# Sequence variants of a nanobody against staphostatin B

Target, staphostatin B from *Staphylococcus*: MDKININVKYLESLSKAEEELLNHFKGEWISQDDSLSVNIRILFAEPSDLEDIYDIKTISTTDNELTLSQTSTQDFVVCLKKKDLQHISYEVMDIEGIGSSKPYLLEKG

Starting nanobody (VHH): QVQLQESGGGLVQPGGSLRLSCIASGRGFSKYNLGWFRQVPGKERTFVSGILVKLGVDYYVNSVKGRFTISRDRAKNTVYLQMNSLKPEDTAVYYCAASGSTLKLEYWGQGTQVTVSS

This is the structural model for those sequences.
């Protein structure tokens, strides 16, 4: 099982609806074949020694989507979409749109 | 240090298939991003597909997505590129590459020729 962490910087300007959507993505999400575990955490202060820190690039309560870009680089965009209360999709795209991963269906762990 | 050795290239007709292999030696193989690039004479190497270990995904450029599949066998320290529905524009020298960072390629193989022609 590949275990990855996505640390999302807190953004004070979010509406209540946007915060509720962000909170849905928090926690551990596991692929159906147990090959991938994604742990999503919200950081309220920027620790100097953490890697894999992400900024919220877009959040859409209409589309149930959250996109993240890594703070230190911006080569890839992580795209998360709420499918239902127990499932999200996880997909990686590049910033220029020349490629992507397949979408992964993840279940709440 | 990582050393990379490609194999599996050859001549194939359009619509055919080939499977490229890349054997890695050295410590820390599992921590490296691994990928395939290709080069046509007179042009720069271009990205084809990669395993992004920090994101846990297999990544493809759009021109090969659905036709090519990258995979790895961790027990054999080997990365594969299964190439299906090959087209003449896939003709190139294919290189295996490894990087500890998404921004900088550190290690390269010597390449394997793929020729798609009738």

## The binding site and the starting interface

Numbering is sequential along each chain as shown. The starting nanobody meets the target mainly through its second complementarity-determining loop (CDR2) and the framework just after it. The target offers an oily patch around Phe76, Tyr90 and Val92, bordered by Asp94 and the stretch from Gly97 to Tyr104.

Binder Leu52, Leu55 and Val57 pack against this surface. Binder Tyr59 lies across Phe76, Met93, Asp94, Gly99 and Ser100, and its side chain hydrogen-bonds to Asp94 and to the backbone of Asp94 and Gly99. Framework residues Asn62 and Lys65 add polar contacts, Arg74 forms a salt bridge with target Asp2, and Thr102 in CDR3 touches Phe76.

All structures and binding outcomes here are computed estimates drawn from predicted interfaces; none has been measured. Each variant is compared with the baseline, meaning the best design so far, which at first is the starting nanobody.

## Val57Ile and Tyr59Asp

This CDR2 double variant is predicted to be severely damaging, and the baseline stays as it is. Val57 packs on target Tyr90, Val92, Ser101 and Tyr104, while Tyr59 combines broad packing with hydrogen bonds. The variant has no trustworthy modelled pose, so its new contacts cannot be read. Asp lacks the aromatic ring of Tyr, which probably contributes, but the two mutations are not separated.

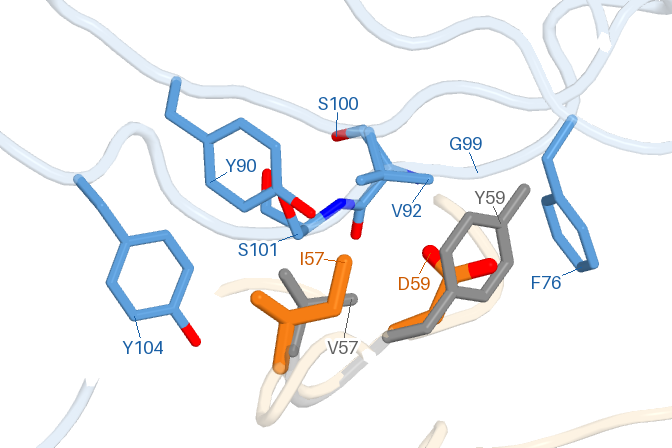
Val57Ile and Tyr59Asp laid onto the baseline's pose, near target Phe76, Tyr90, Val92 and Tyr104 (old side chains gray, new ones orange, target residues blue). Only one of the repeated predictions is pictured each time, with dashes for its possible hydrogen bonds; only those that persist from model to model count as bonds in the text.

## Thr102Asp

This single CDR3 mutation is predicted to be tolerated, with binding about the same; the baseline is kept. Thr102 packs on target Phe76, whereas Asp102 holds no lasting contact. The lost touch seems to matter little, perhaps because Thr offers only a small surface there.

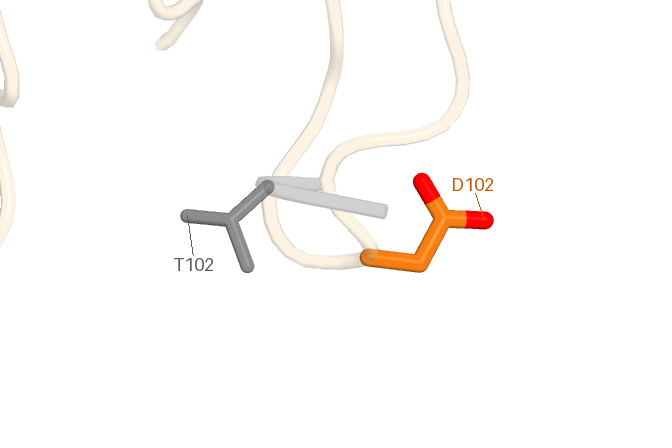
Thr102Asp, with the baseline binder laid onto the variant's pose and no target residue close enough to be drawn.

## Leu55Ser and Tyr59Ser

A large predicted loss follows from this pair, and the baseline is unchanged. Leu55 packs on target Phe76 and Val92, and its backbone hydrogen-bonds to Tyr90; Tyr59 has the wide contact set described above. No reliable pose emerges for the variant. Two small, polar side chains replace two large ones, so lost packing is a plausible cause, though neither mutation can be blamed alone.

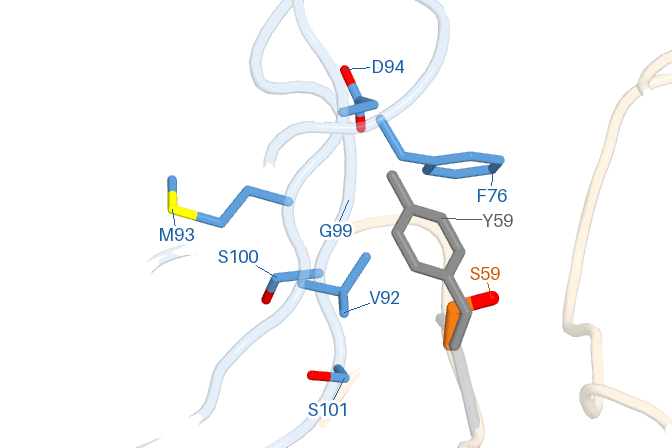
Leu55Ser and Tyr59Ser laid onto the baseline's pose, near target Phe76, Val92, Asp94 and Gly99.

## Leu52Ala and Leu103Phe

The combination is predicted to impair binding, so neither mutation is adopted. In CDR2, Leu52 packs on target Phe76, and Ala52 loses that contact. In CDR3, Leu103 only grazes target Asp75, while Phe103 packs on Phe76. The gain at 103 does not offset the overall predicted loss; the short Ala side chain may be responsible, but the pair leaves this open.

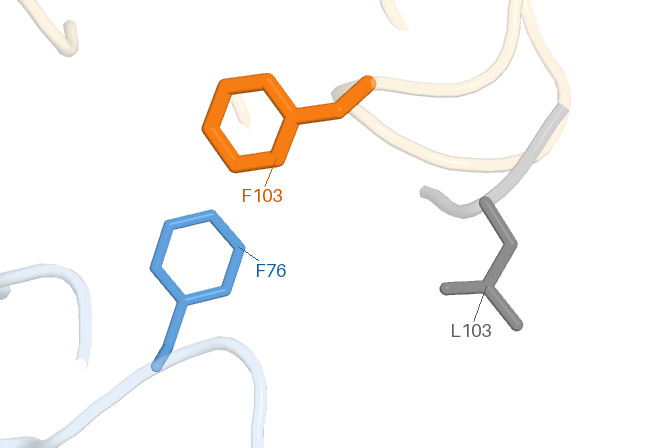
Leu103Phe, with the baseline binder laid onto the variant's pose, near target Phe76.

## Leu52Arg and Tyr59Arg

With Arg at both CDR2 positions, the variant comes out far behind in the prediction, and the baseline stands. Both original residues pack on target Phe76, and Tyr59 also bonds to Asp94 and Gly99. The model settles on no dependable pose. Placing two charged side chains where oily and aromatic ones pack is a likely handicap, with the shares of each unknown.

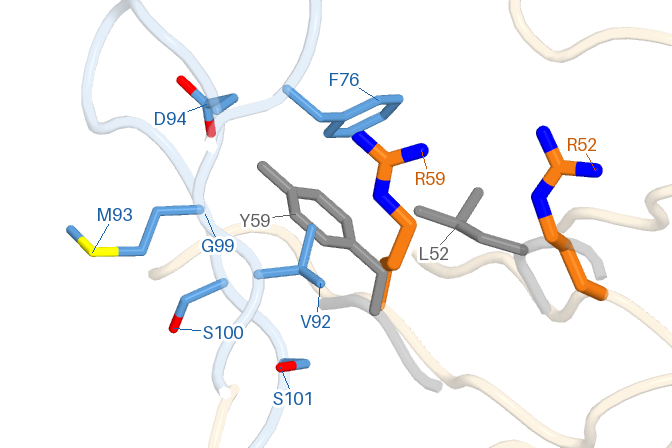
Leu52Arg and Tyr59Arg laid onto the baseline's pose, near target Phe76, Met93, Asp94 and Gly99.

## Leu105Pro

This single CDR3 mutation is predicted to improve binding and is carried forward into the baseline. Neither Leu105 nor Pro105 has a lasting contact with the target. Elsewhere, binder Tyr59 gains packing on target Val92, and Leu103 now packs on Phe76. Any benefit is therefore indirect, and the contacts do not show how Pro105 brings it about.

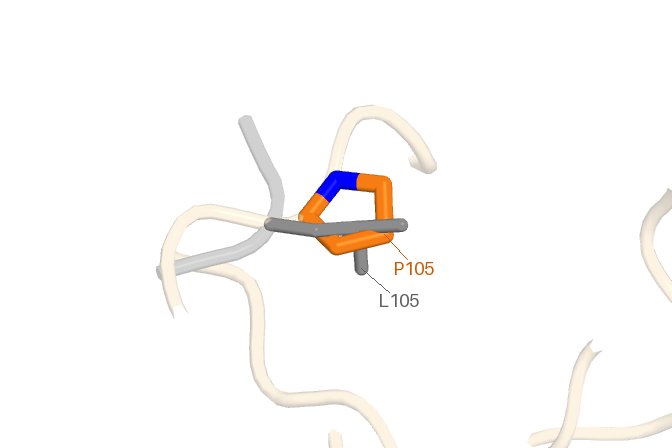
Leu105Pro, with no target residue close enough to be drawn.

## Leu55Ser and Asp58Ser

Set against the Pro105 baseline, this CDR2 pair is predicted to be highly damaging and is not kept. Leu55 packs on target Phe76 and Val92, while Asp58 contributes a backbone hydrogen bond to Tyr104. The variant yields no pose worth interpreting. Ser55 offers less oily surface than Leu, a reasonable partial explanation, but the effect of Ser58 is not isolated.

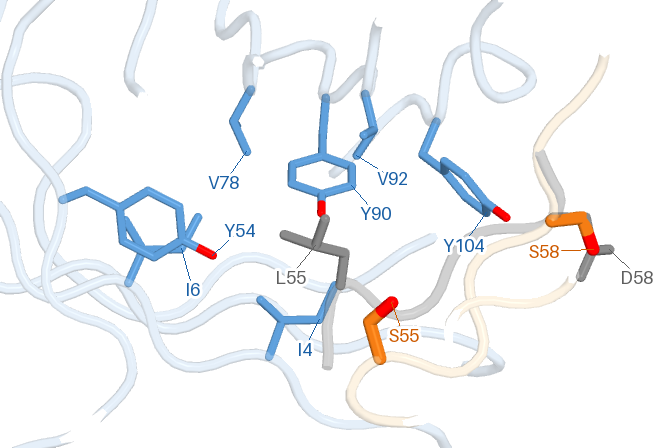
Leu55Ser and Asp58Ser, near target Tyr54, Val78, Val92 and Tyr104.

## Leu52Phe and Tyr59Thr

Binding is predicted to be impaired by this pair, and the baseline remains. Phe52 keeps the packing on target Phe76 and adds Ile98. Thr59, however, packs only on Ser100 and Ser101 and hydrogen-bonds to the backbone of Ile98, giving up Tyr59's bonds to Asp94 and Gly99 and its packing on Phe76 and Val92. Asn62 also loses its hydrogen bonds to Gly97 and Ile98. The smaller Thr probably costs more than the larger Phe returns.

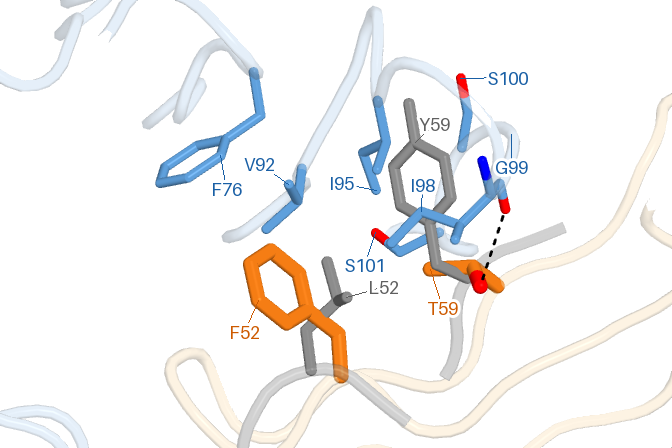
Leu52Phe and Tyr59Thr, near target Phe76, Ile98, Ser100 and Ser101.

## Gly56Tyr and Tyr59Ile

This variant falls far behind the baseline in the prediction, and neither mutation is retained. Gly56 makes only slight contact, whereas Tyr56 packs on target Asp2, Ile4 and Leu36. Ile59 still packs on Val92, Gly99 and Ser100, but loses Phe76 and all of Tyr59's side-chain hydrogen bonds. Ile has no polar group to replace them, a likely part of the loss; the new packing at 56 does not rescue the pair.

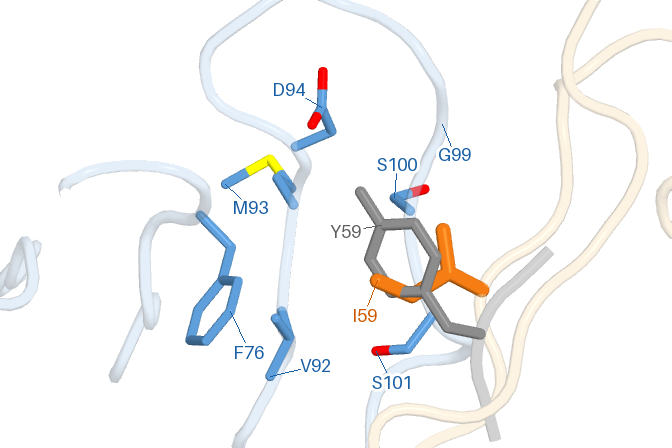
Tyr59Ile, near target Phe76, Asp94, Gly99 and Ser101.

## Phe29Ile and Leu55Phe

The pair is predicted to be advantageous, and both mutations join Pro105 in the baseline. Position 29, in CDR1, has no lasting target contact before or after. Phe55 keeps Leu55's packing on target Phe76 and Val92 and its backbone hydrogen bond to Tyr90, and adds packing on Tyr54 and Val78. The salt bridge from binder Lys54 to target Glu51 disappears. Phe's larger aromatic surface suits this oily patch, though the gain belongs to the pair.

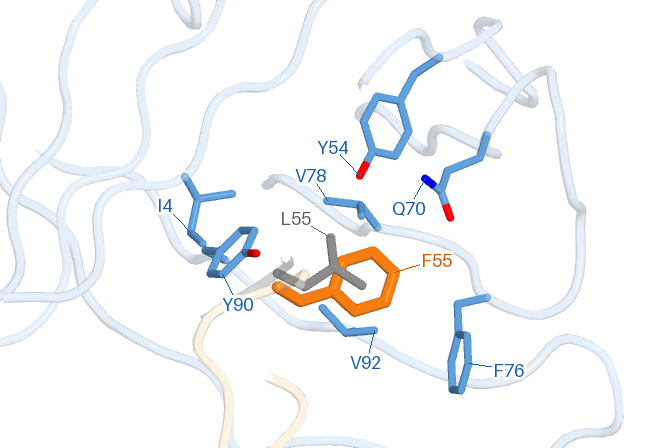
Leu55Phe, near target Tyr54, Phe76, Val78 and Val92.

## Val57Met and Tyr59Phe

A large predicted loss accompanies these mutations, leaving the baseline in place. Met57 keeps all of Val57's packing and adds target Glu91. Phe59 likewise keeps Tyr59's packing but loses the hydrogen bonds to Asp94 and Gly99, because it lacks the hydroxyl. Asp58's backbone bond to Tyr104 also goes. The missing polar contacts are a probable factor, with Met57's share unresolved.

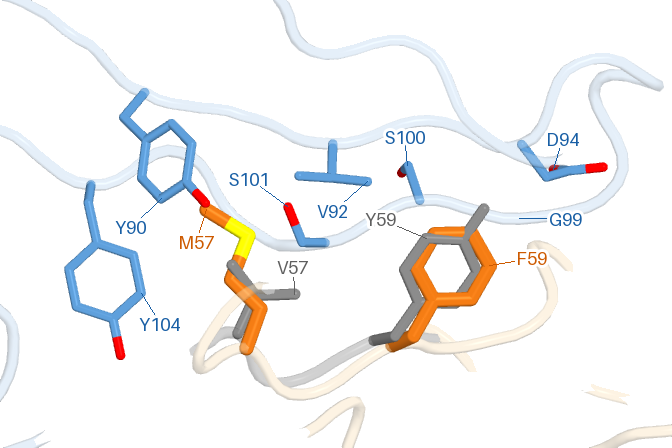
Val57Met and Tyr59Phe, near target Val92, Asp94, Gly99 and Tyr104.

## Phe55His and Ser101Arg

This pair comes out behind in the prediction and is set aside. His55 still packs on target Phe76 and Val92 and keeps the backbone bond to Tyr90, but loses packing on Tyr54 and Val78. In CDR3, Arg101 merely grazes target Ser72. Lys54 regains its salt bridge with Glu51, without reversing the outcome. His is more polar than Phe, which may suit this patch less well; Arg101's effect is unclear.

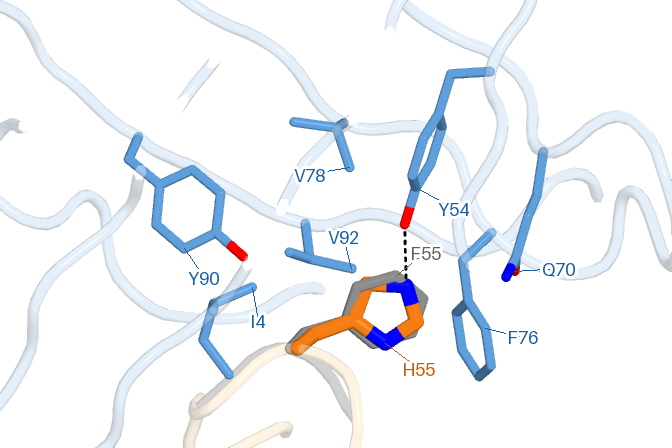
Phe55His, near target Tyr54, Phe76, Val78 and Val92.

## Leu52His and Tyr59Phe

These two mutations are predicted to impair binding, and the baseline holds. His52 still packs on target Phe76. Phe59 retains most of the packing but again loses every side-chain hydrogen bond to Asp94 and Gly99. That loss is the clearest contact change and a likely contributor, although His52 may also play a part.

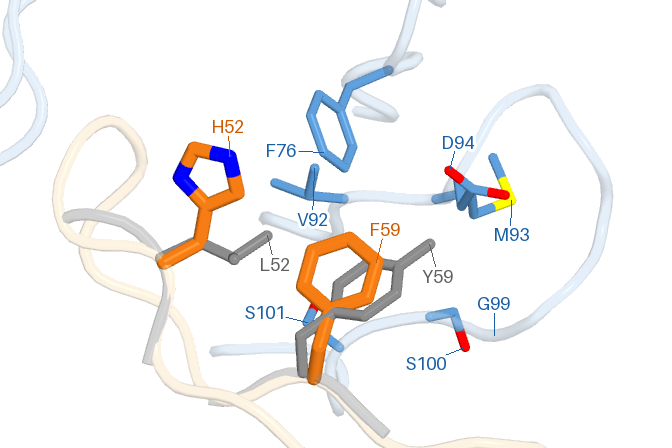
Leu52His and Tyr59Phe, near target Phe76, Asp94, Gly99 and Ser100.

## Phe55His

Tested alone, this mutation is predicted to be damaging, and Phe55 stays. His55 gains a hydrogen bond to target Tyr54 and keeps Phe76, Val92 and the backbone bond to Tyr90, yet loses packing on Val78. With no partner mutation, the predicted loss belongs to His55 itself, plausibly because a more polar ring fits the oily patch less well.

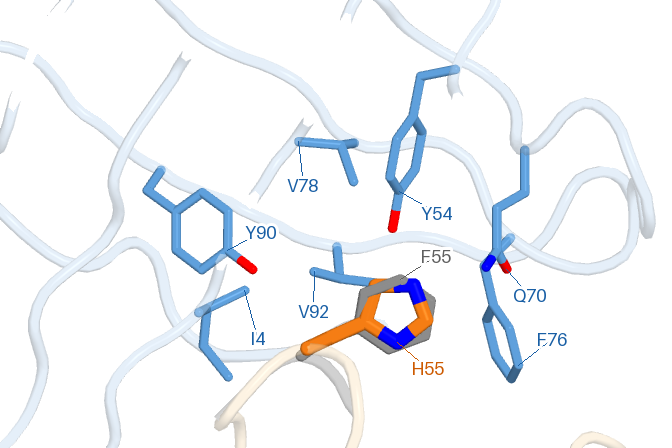
Phe55His, near target Tyr54, Phe76, Val78 and Tyr90.

## Phe55Tyr and Val57Ile

The prediction places this variant far behind the baseline, which is unchanged. Tyr55 and Ile57 reproduce all the listed contacts of Phe55 and Val57. The only recorded losses are Tyr59's packing on target Val92 and Ser101. These seem too modest to explain so large a drop, and the pair does not show which mutation is at fault.

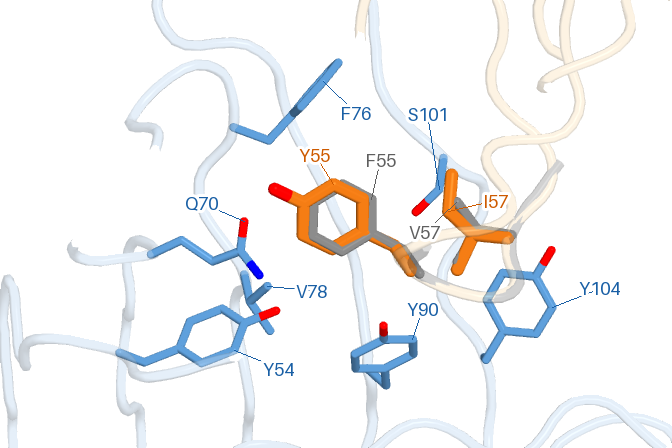
Phe55Tyr and Val57Ile, near target Tyr54, Phe76, Val78 and Tyr104.

## Asn33Asp and Leu103Phe

The pair is predicted to improve binding, and both mutations enter the baseline. Position 33, in CDR1, has no lasting target contact with either residue. Phe103 keeps Leu103's packing on target Phe76 and adds Asp94, while Thr102 regains contact with Phe76. Asn62 loses a hydrogen bond to Ile98. Phe's larger surface may help, but Asp33's contribution is not separated.

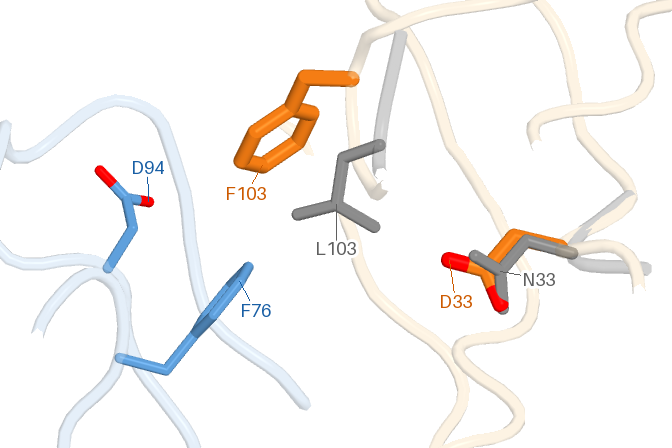
Leu103Phe and Asn33Asp, with the previous binder laid onto the variant's pose, near target Phe76 and Asp94.

## Val57Met and Tyr59Thr

This pair is predicted to be severely damaging, so Val57 and Tyr59 remain. In the baseline they span target Phe76 and the surface from Tyr90 to Tyr104, with Tyr59 supplying the hydrogen bonds to Asp94 and Gly99. The variant has no credible pose from which to read contacts. Thr's smaller size is a likely drawback, but Met57 changes at the same time.

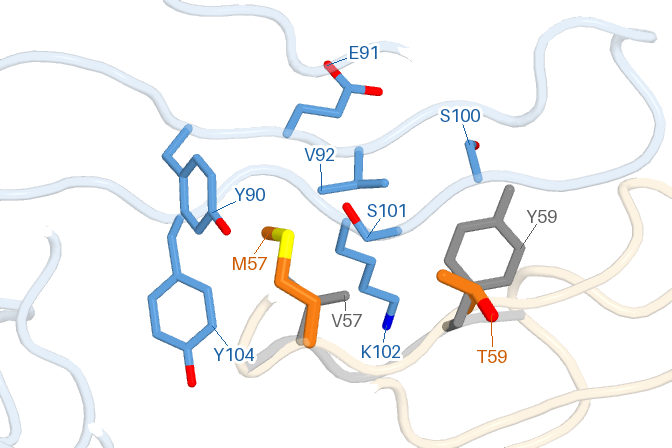
Val57Met and Tyr59Thr, near target Tyr90, Val92, Ser100 and Tyr104.

## The final design

The best design overall carries Phe29Ile, Asn33Asp, Leu55Phe, Leu103Phe and Leu105Pro, and is predicted to bind far better than the starting nanobody.

Final nanobody: QVQLQESGGGLVQPGGSLRLSCIASGRGISKYDLGWFRQVPGKERTFVSGILVKFGVDYYVNSVKGRFTISRDRAKNTVYLQMNSLKPEDTAVYYCAASGSTFKPEYWGQGTQVTVSS

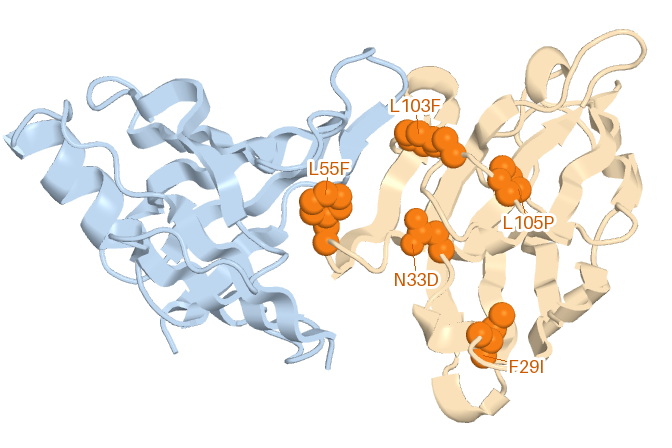
The whole final complex, with the target pale blue, the binder pale orange and the side chains that differ from the start as orange spheres.

## What this target wants from a binder

The predictions favor a CDR2 that lays oily and aromatic side chains over target Phe76, Val78, Tyr90 and Val92. At binder position 55, Phe looks best supported: it arrives in a favorable pair, and His alone is predicted to be worse. Ser and Tyr there appear only in losing pairs.

Position 59 favors Tyr, which joins aromatic packing to side-chain hydrogen bonds with Asp94 and Gly99. Every replacement tried comes out behind, including Phe, which keeps most of the packing but not the bonds. Each was tested with a partner, so the cost of any one is uncertain. The same caution applies to Val57, where Ile and Met appear only in heavily losing pairs, and to Leu52, where Ala, Arg, Phe and His all sit in losing pairs.

In CDR3, Phe103 can add packing on Phe76 and Asp94, but its pair with Ala52 is unfavorable and its pair with Asp33 favorable. Position 102 tolerates Thr or Asp in the one comparison made. Pro105 is favored on its own despite touching nothing, a reminder that contacts do not explain every prediction.

Around this core, the final model uses Asn62 and Lys65 for polar contacts near Gly97 to Ser101, and Arg72 and Arg74 for salt bridges with target Asp2. None of these four was varied, so keeping them is a cautious choice rather than a tested lesson. What the predictions most clearly advise against is trading the large side chains at 55 and 59 for small or charged ones.